Researcher: What surface does this minibinder cover on its target, a peptidylprolyl isomerase from Aspergillaceae?

The target sequence is: MGVTKQTISPGNGTDFPNPGSMCAIDYTGALYDPSRADNHFMGKEFDSSRSRGPLEVNIGIGKVIKGWDQGVLQMSLGERAILTISSDSAYGQRGFAGLIPAHSDLVFDCHLVSIDGKSI

The 89-residue starting binder is: DVEDRSFDVQFKNLLEVIEIIQEEIDAYENGTEVPNYAHAPLLTSSVKMYAKLLRKKIKSKKQKKELKKALKEAKKLLKELKKLEKEHQ

Modelled complex:
């Protein structure tokens, strides 16, 4: 099954998103690279929120890849975690337009900044 | 390296992004499944990236015309998608 979560910095342990919650998330997404155990297996970066500020998106209702829907629902407010996501829970056999090859496993460094406007 | 790719390869990739935007619009309008639901930021950032890369690689009037037409369509579709996403919050 398609996503594992490794907590880097704990959140508050009490506030979790529900399906449909509007979450603000800072992230860096990279291709999975088994040679990069030194960096959470993050290989070539394909996207990040750093130039735009946190992404605001509804979680748990199919507006993002399956691995995010499943992984972010397990994060508490303020948590930073590494989500390792199999291709079947990401962009699958299609990939994404020259940035993510077909059948790519992905790694996201995610920080859950707010849930429905609430932040730490 | 993405910057080293030819105009034709980059243009094909831009057209694929446009197709994805259209597919997401169609899913919203028809109430159907979105097959590869990407965050709107990745769609927007990839159009901007490919526009920048393609402008550096233009070698003919034909390429310039094709790029102008494709970017106009991409901008139109991104605006429409953003509106639809807001309506479905």
């Amino acid at each position: 099954m398609g996503v594992t979560k490794q907590t880097i910095s704990p959140g508050n342990g009490t506030d979790f998103p529900n399906p449909g919650s509007m979450c603000a998330i800072d992230y860096t997404g990279a291709l999975y690279d088994p040679s990069r155990a030194d960096n959470h297996f993050m290989g070539k970066e394909f996207d990040s929120s750093r130039s735009r500020g946190p992404l605001e998106v509804n979680i748990g209702i199919g507006k993002v890849i399956k691995g995010w829907d499943q992984g972010v629902l397990q994060m508490s407010l303020g948590e930073r975690a590494i989500l390792t996501i199999s291709s079947d829970s990401a962009y699958g056999q299609r990939g994404f337009a020259g940035l993510i090859p077909a059948h790519s496993d992905l790694v996201f460094d995610c920080h859950l900044v707010s849930i429905d406007g609430k932040s730490i | 390296d993405v910057e080293d790719r030819s105009f034709d390869v980059q243009f094909k990739n831009l057209l694929e992004v446009i197709e994805i935007i259209q597919e997401e619009i169609d899913a919203y309008e028809n109430g159907t499944e979105v097959p590869n639901y990407a965050h709107a930021p990745l769609l927007t950032s990839s159009v901007k990236m490919y526009a920048k890369l393609l402008r550096k690689k233009i070698k003919s009037k034909k390429q310039k015309k094709e790029l102008k037409k494709a970017l106009k369509e991409a901008k139109k579709l991104l605006k429409e998608l953003k509106k639809l996403e807001k309506e479905h919050q």

Modeller: It covers several strands and neighbouring loops, including a target loop carrying R94, F96, A97, G98 and L99. All structures and effects here are computed rather than measured, with each outcome reflecting how a prediction rates the interface.

Researcher: What does S46T do to the starting binder?

Modeller: It is expected to help, and this mutant becomes the working design. In the binder's second helix, serine and threonine both rest against target F96, and the added methyl may suit that ring better. Binder P41 also gains target R52, while binder V17 and H39 lose target F96 and V64, respectively.

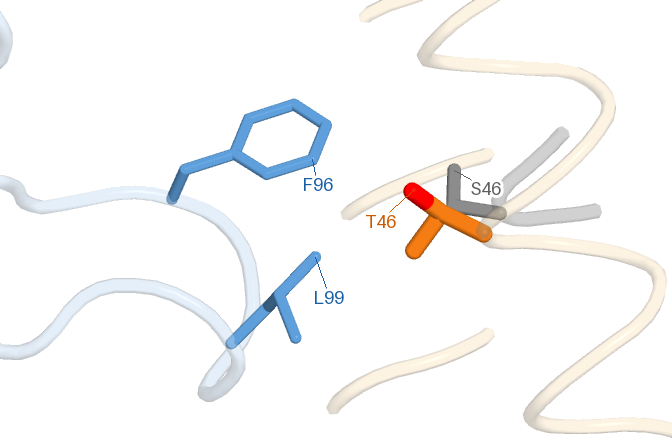
S46T, with the old side chain gray, the new one orange, and target F96 and L99 blue. Throughout, dashed lines are the polar contacts of just the one model drawn; only those that persist from model to model count as bonds in the text.

Researcher: And Y37P, in the loop before that helix?

Modeller: That brings a large predicted loss. Tyrosine lies against target I65, whereas proline meets target V57 in a shifted pose. Despite new contacts elsewhere, binder R5 and E16 lose their hydrogen bonds to the target backbone at G98 and A97, so the shift may be what costs.

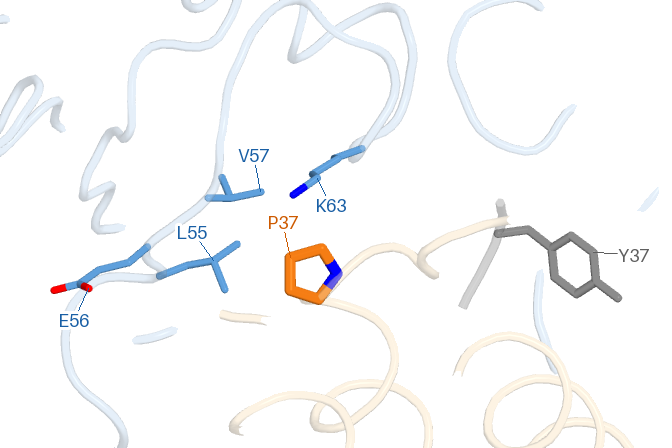
Y37P near target L55, E56, V57 and K63, with the old binder laid onto the new pose.

Researcher: What about L42E, in the second helix?

Modeller: The modelled interface deteriorates sharply. Leucine nestles against target D47 and F96, while glutamate only grazes target Y27, D47, R52 and L55. Trading a hydrophobic contact for a negative charge beside an aspartate is probably unfavorable.

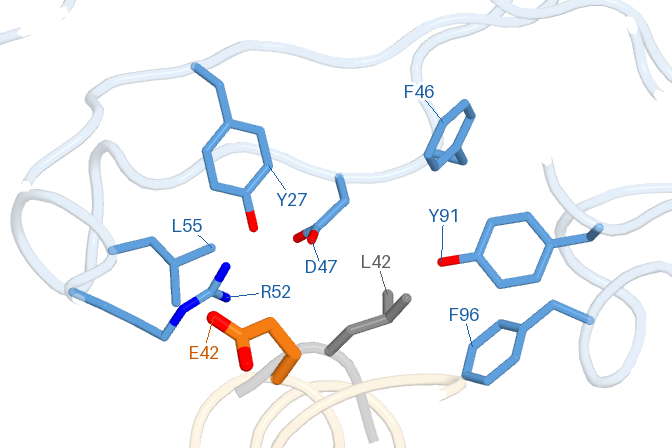
L42E among target Y27, D47, R52, L55 and F96.

Researcher: How does P35A fare?

Modeller: The prediction is essentially unchanged, and proline stays. Neither residue makes a steady target contact from this loop position.

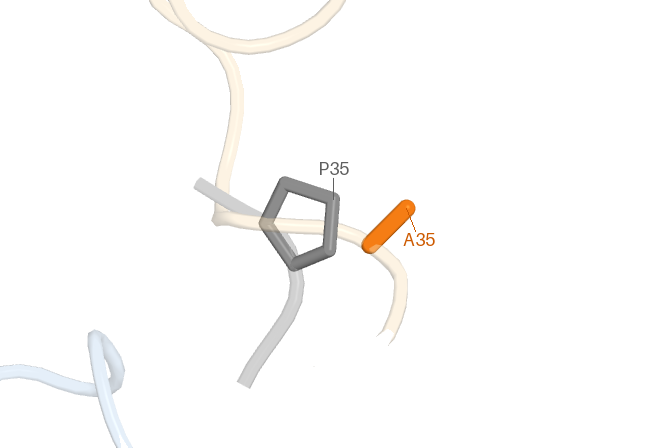
P35A, with no target residue close enough to draw.

Researcher: Suppose V17L, N36K and H39V come together.

Modeller: They come out about level, and none is kept. In the first helix, leucine reaches target F96 and A97, where valine only brushes A97. In the loop, lysine adds contact with target G62 and K63, and valine preserves histidine's contact with target L55. Binder E16 loses its bond to the target backbone, so the effects may cancel.

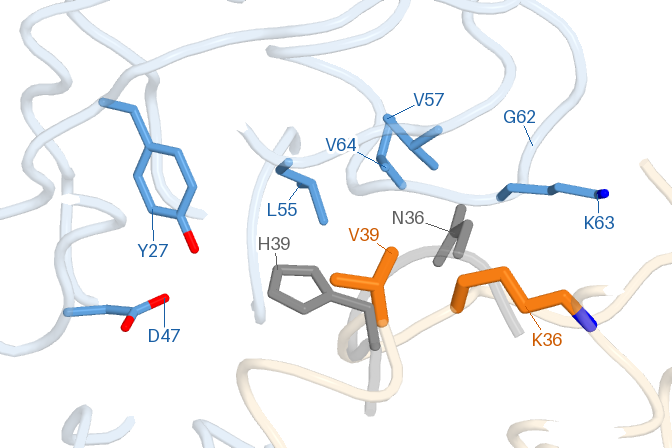
N36K and H39V near target L55, G62, K63 and V64.

Researcher: And V17M alone?

Modeller: No appreciable change is predicted, so valine remains. Methionine also reaches target F96 and A97, and the binder loop picks up target Y91 and K63. Extra hydrophobic contact from position 17 seems to add little.

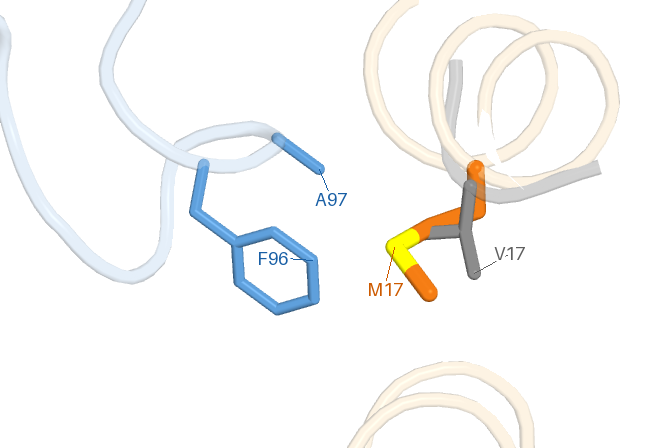
V17M beside target F96 and A97.

Researcher: What happens with V2D, Y50F and Q89R?

Modeller: Together they are expected to hurt. At the binder's ends, aspartate and arginine form salt bridges with target K44 and E56. In the second helix, however, phenylalanine lacks tyrosine's hydroxyl and loses the hydrogen bond to the backbone of target A97. Binder R5 also loses its bond to target G98. These losses may outweigh the bridges, though no change is isolated.

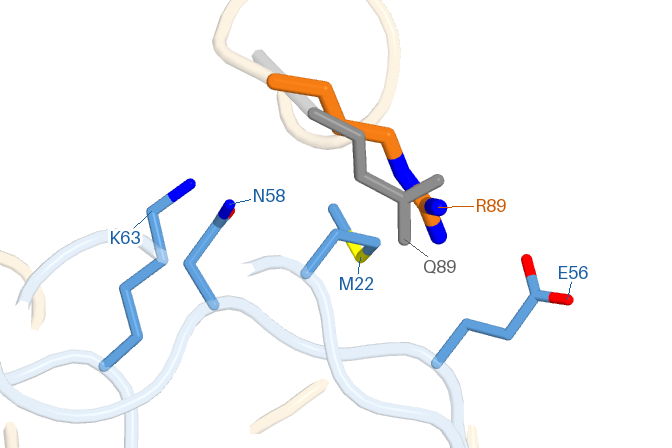
Q89R near target M22, E56, N58 and K63.

Researcher: How about Y28I, P35D and Y50R?

Modeller: The predicted loss is large, and the binder cannot be placed reliably. Beforehand, Y28 in its first helix skims target K63, P35 has no steady partner, and Y50 bonds to target A97. Replacing Y50 is a plausible cause, but the three changes cannot be separated.

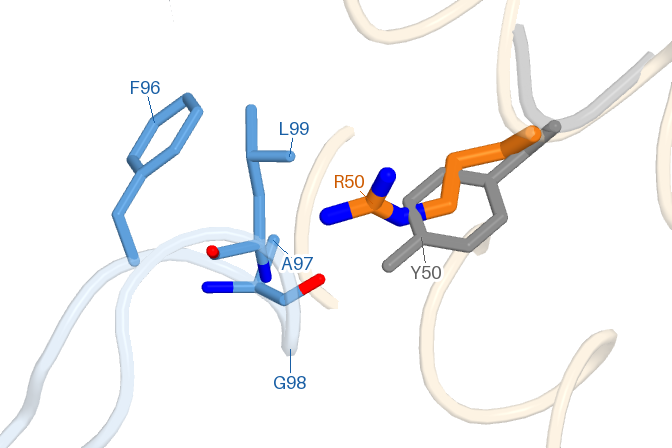
Y50R laid onto the earlier design's pose, near target F96, A97, G98 and L99.

Researcher: What does Y50H do?

Modeller: It is expected to hurt badly. Histidine keeps the hydrogen bond to target A97, so that bond alone seems insufficient. Binder S45 and T46 gain contacts, but R5 and E16 lose their bonds to the target backbone. Perhaps the shorter ring seats that target loop differently.

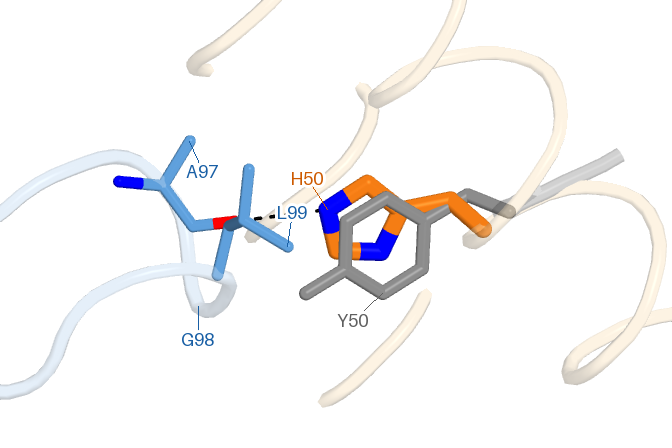
Y50H beside target A97, G98 and L99.

Researcher: And Y50L?

Modeller: The modelled interface deteriorates severely, leaving no dependable placement. Leucine has neither an aromatic ring nor a hydroxyl to offer target A97. Tyrosine stays, and I infer that its reach, ring and hydrogen bond work together.

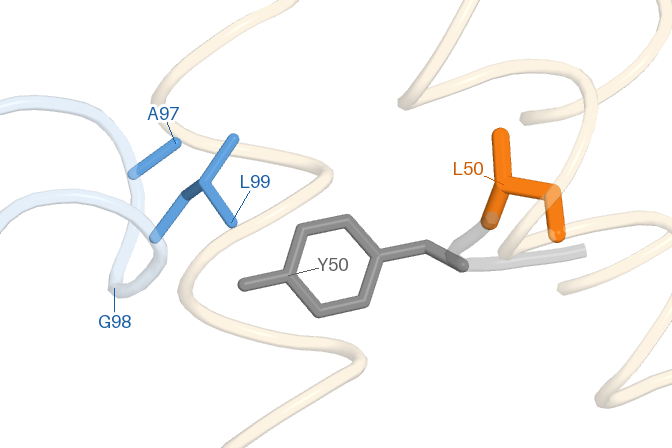
Y50L laid onto the earlier design's pose, near target A97, G98 and L99.

Researcher: What about I25V, in the first helix?

Modeller: That gives a predicted gain and joins S46T in the working design. Neither side chain steadily touches the target, so direct contact does not explain it. Elsewhere, binder N36 gains a hydrogen bond to the backbone of target A90 and contact with Y91, while binder Y37 meets target K63. The smaller residue may let the loop settle differently.

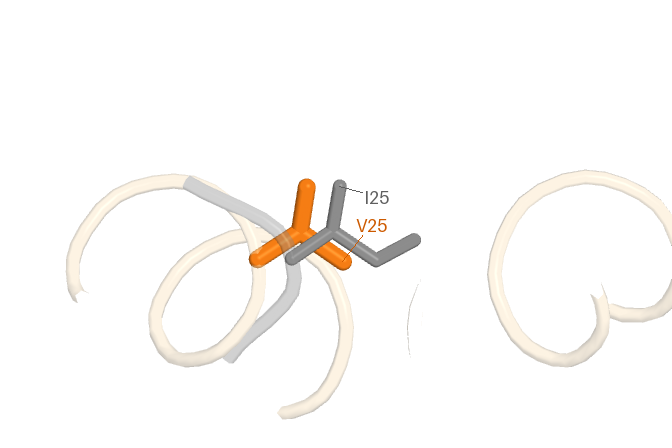
I25V, with no target residue near enough to show.

Researcher: How does A38F fare in that loop?

Modeller: A large loss is predicted. Alanine touches target F96, and phenylalanine touches Y91 as well, but binder N36 loses its bond to target A90. The bulky ring may push the loop out of position.

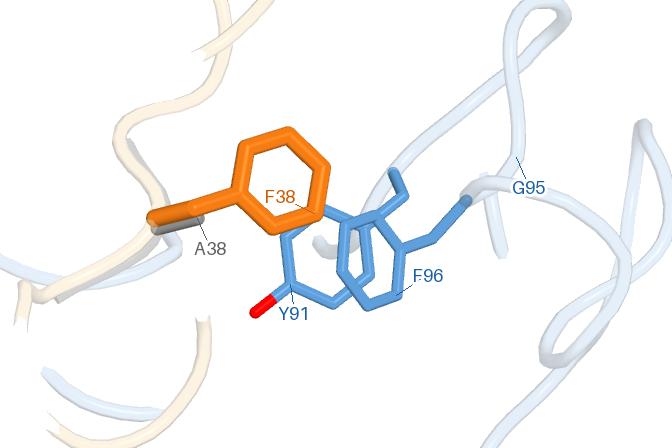
A38F beside target Y91, G95 and F96.

Researcher: Take E23R, Y28W and L42R together.

Modeller: They are expected to hurt greatly, and the binder's position becomes uncertain. The mutant replaces a glutamate paired with target R94, a tyrosine now hydrogen-bonded to target K63, and the leucine against target F96. Charge repulsion or lost hydrophobic packing could contribute, but the blame cannot be divided.

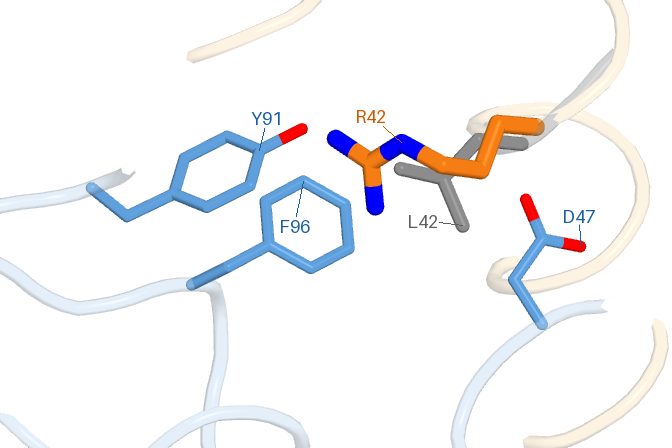
L42R laid onto the earlier design's pose, near target D47, Y91 and F96.

Researcher: And Y28Q, Y37F and L42Y?

Modeller: The modelled interface deteriorates markedly. Glutamine gives up target K63. Phenylalanine also leaves K63, keeping target V64 and adding L55, W68 and Y91, while tyrosine at 42 retains target D47 and F96. Binder N36 again loses its bond to target A90, a possible link with A38F, though no single change is tested here.

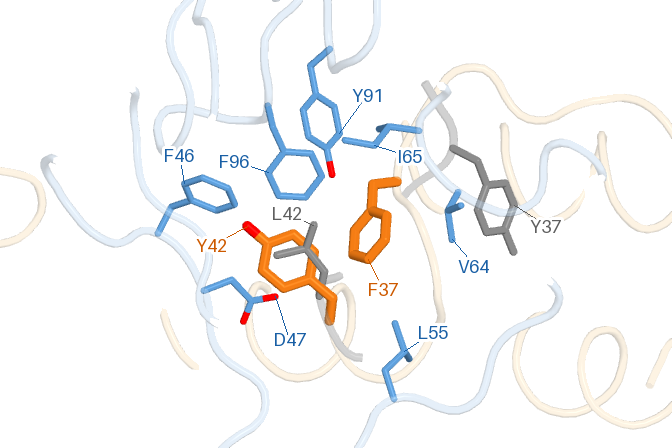
Y37F and L42Y among target D47, L55, V64, Y91 and F96.

Researcher: What does E16D do in the first helix?

Modeller: It is predicted to make little difference, and glutamate stays. The shorter aspartate loses the salt bridge to target R94 and the backbone bond to target A97, which it now scarcely reaches. Those contacts appear dispensable here, perhaps because binder E19 and E23 also pair with R94.

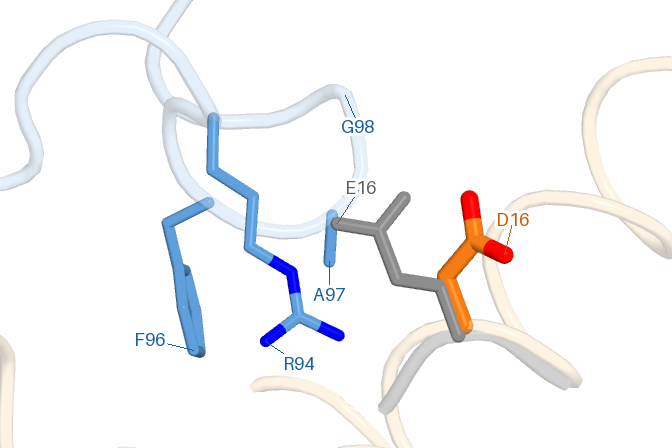
E16D near target R94, F96, A97 and G98.

Researcher: How about I18V, E19K and Y37P?

Modeller: The modelled interface improves, and all three are kept. In the first helix, position 18 has no steady target contact either way, and lysine replaces a salt bridge with a like charge near target R94, hardly an obvious benefit. Proline keeps target K63 and V64 and adds G62. Binder N36 trades target Y91 for contact with I65 and A90 and a backbone bond to K66, while binder E16 loses its bond to target A97. Since Y37P alone is a large predicted loss in the earlier design, its effect probably depends on I25V or the accompanying changes.

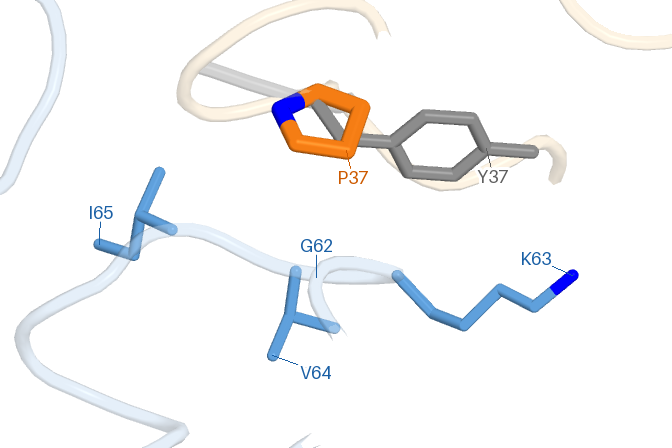
Y37P beside target G62, K63, V64 and I65.

Researcher: Which design comes out best overall?

Modeller: The one carrying I18V, E19K, I25V, Y37P and S46T. It shows a large predicted gain over the start, with a confidently modelled interface.

Its sequence is: DVEDRSFDVQFKNLLEVVKIIQEEVDAYENGTEVPNPAHAPLLTSTVKMYAKLLRKKIKSKKQKKELKKALKEAKKLLKELKKLEKEHQ

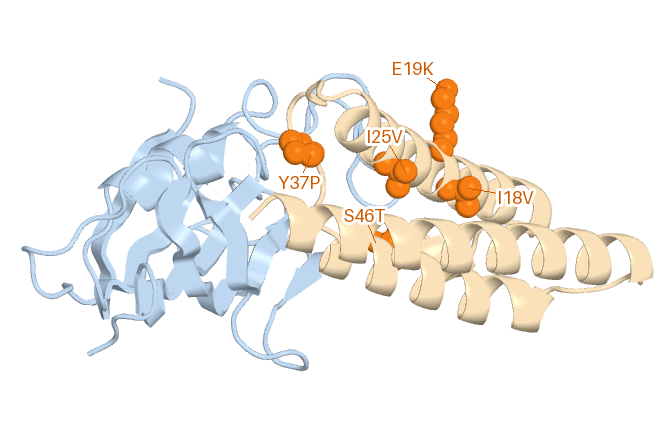
The final complex, with the target pale blue, the binder pale orange, and side chains that differ from the start as orange spheres.

Researcher: What does this target want from a binder?

Modeller: The predictions favor modest, largely nonpolar side chains around target F96, supplied by binder I20, A38, L42, L43 and T46, with M49 against target L99. They favor tyrosine at binder position 50, bonding to the backbone of target A97, alongside binder R5 bonding to target G98. Binder E16 and E23 pair with target R94, though not every acid there seems necessary. In the best design, binder N36 bonds to the target backbone at K66 and A90, with proline at 37 acceptable in that setting.

The predictions argue against charge at binder position 42, bulk at 38 and replacing Y50. Added contacts alone, as at position 17, need not bring a predicted gain.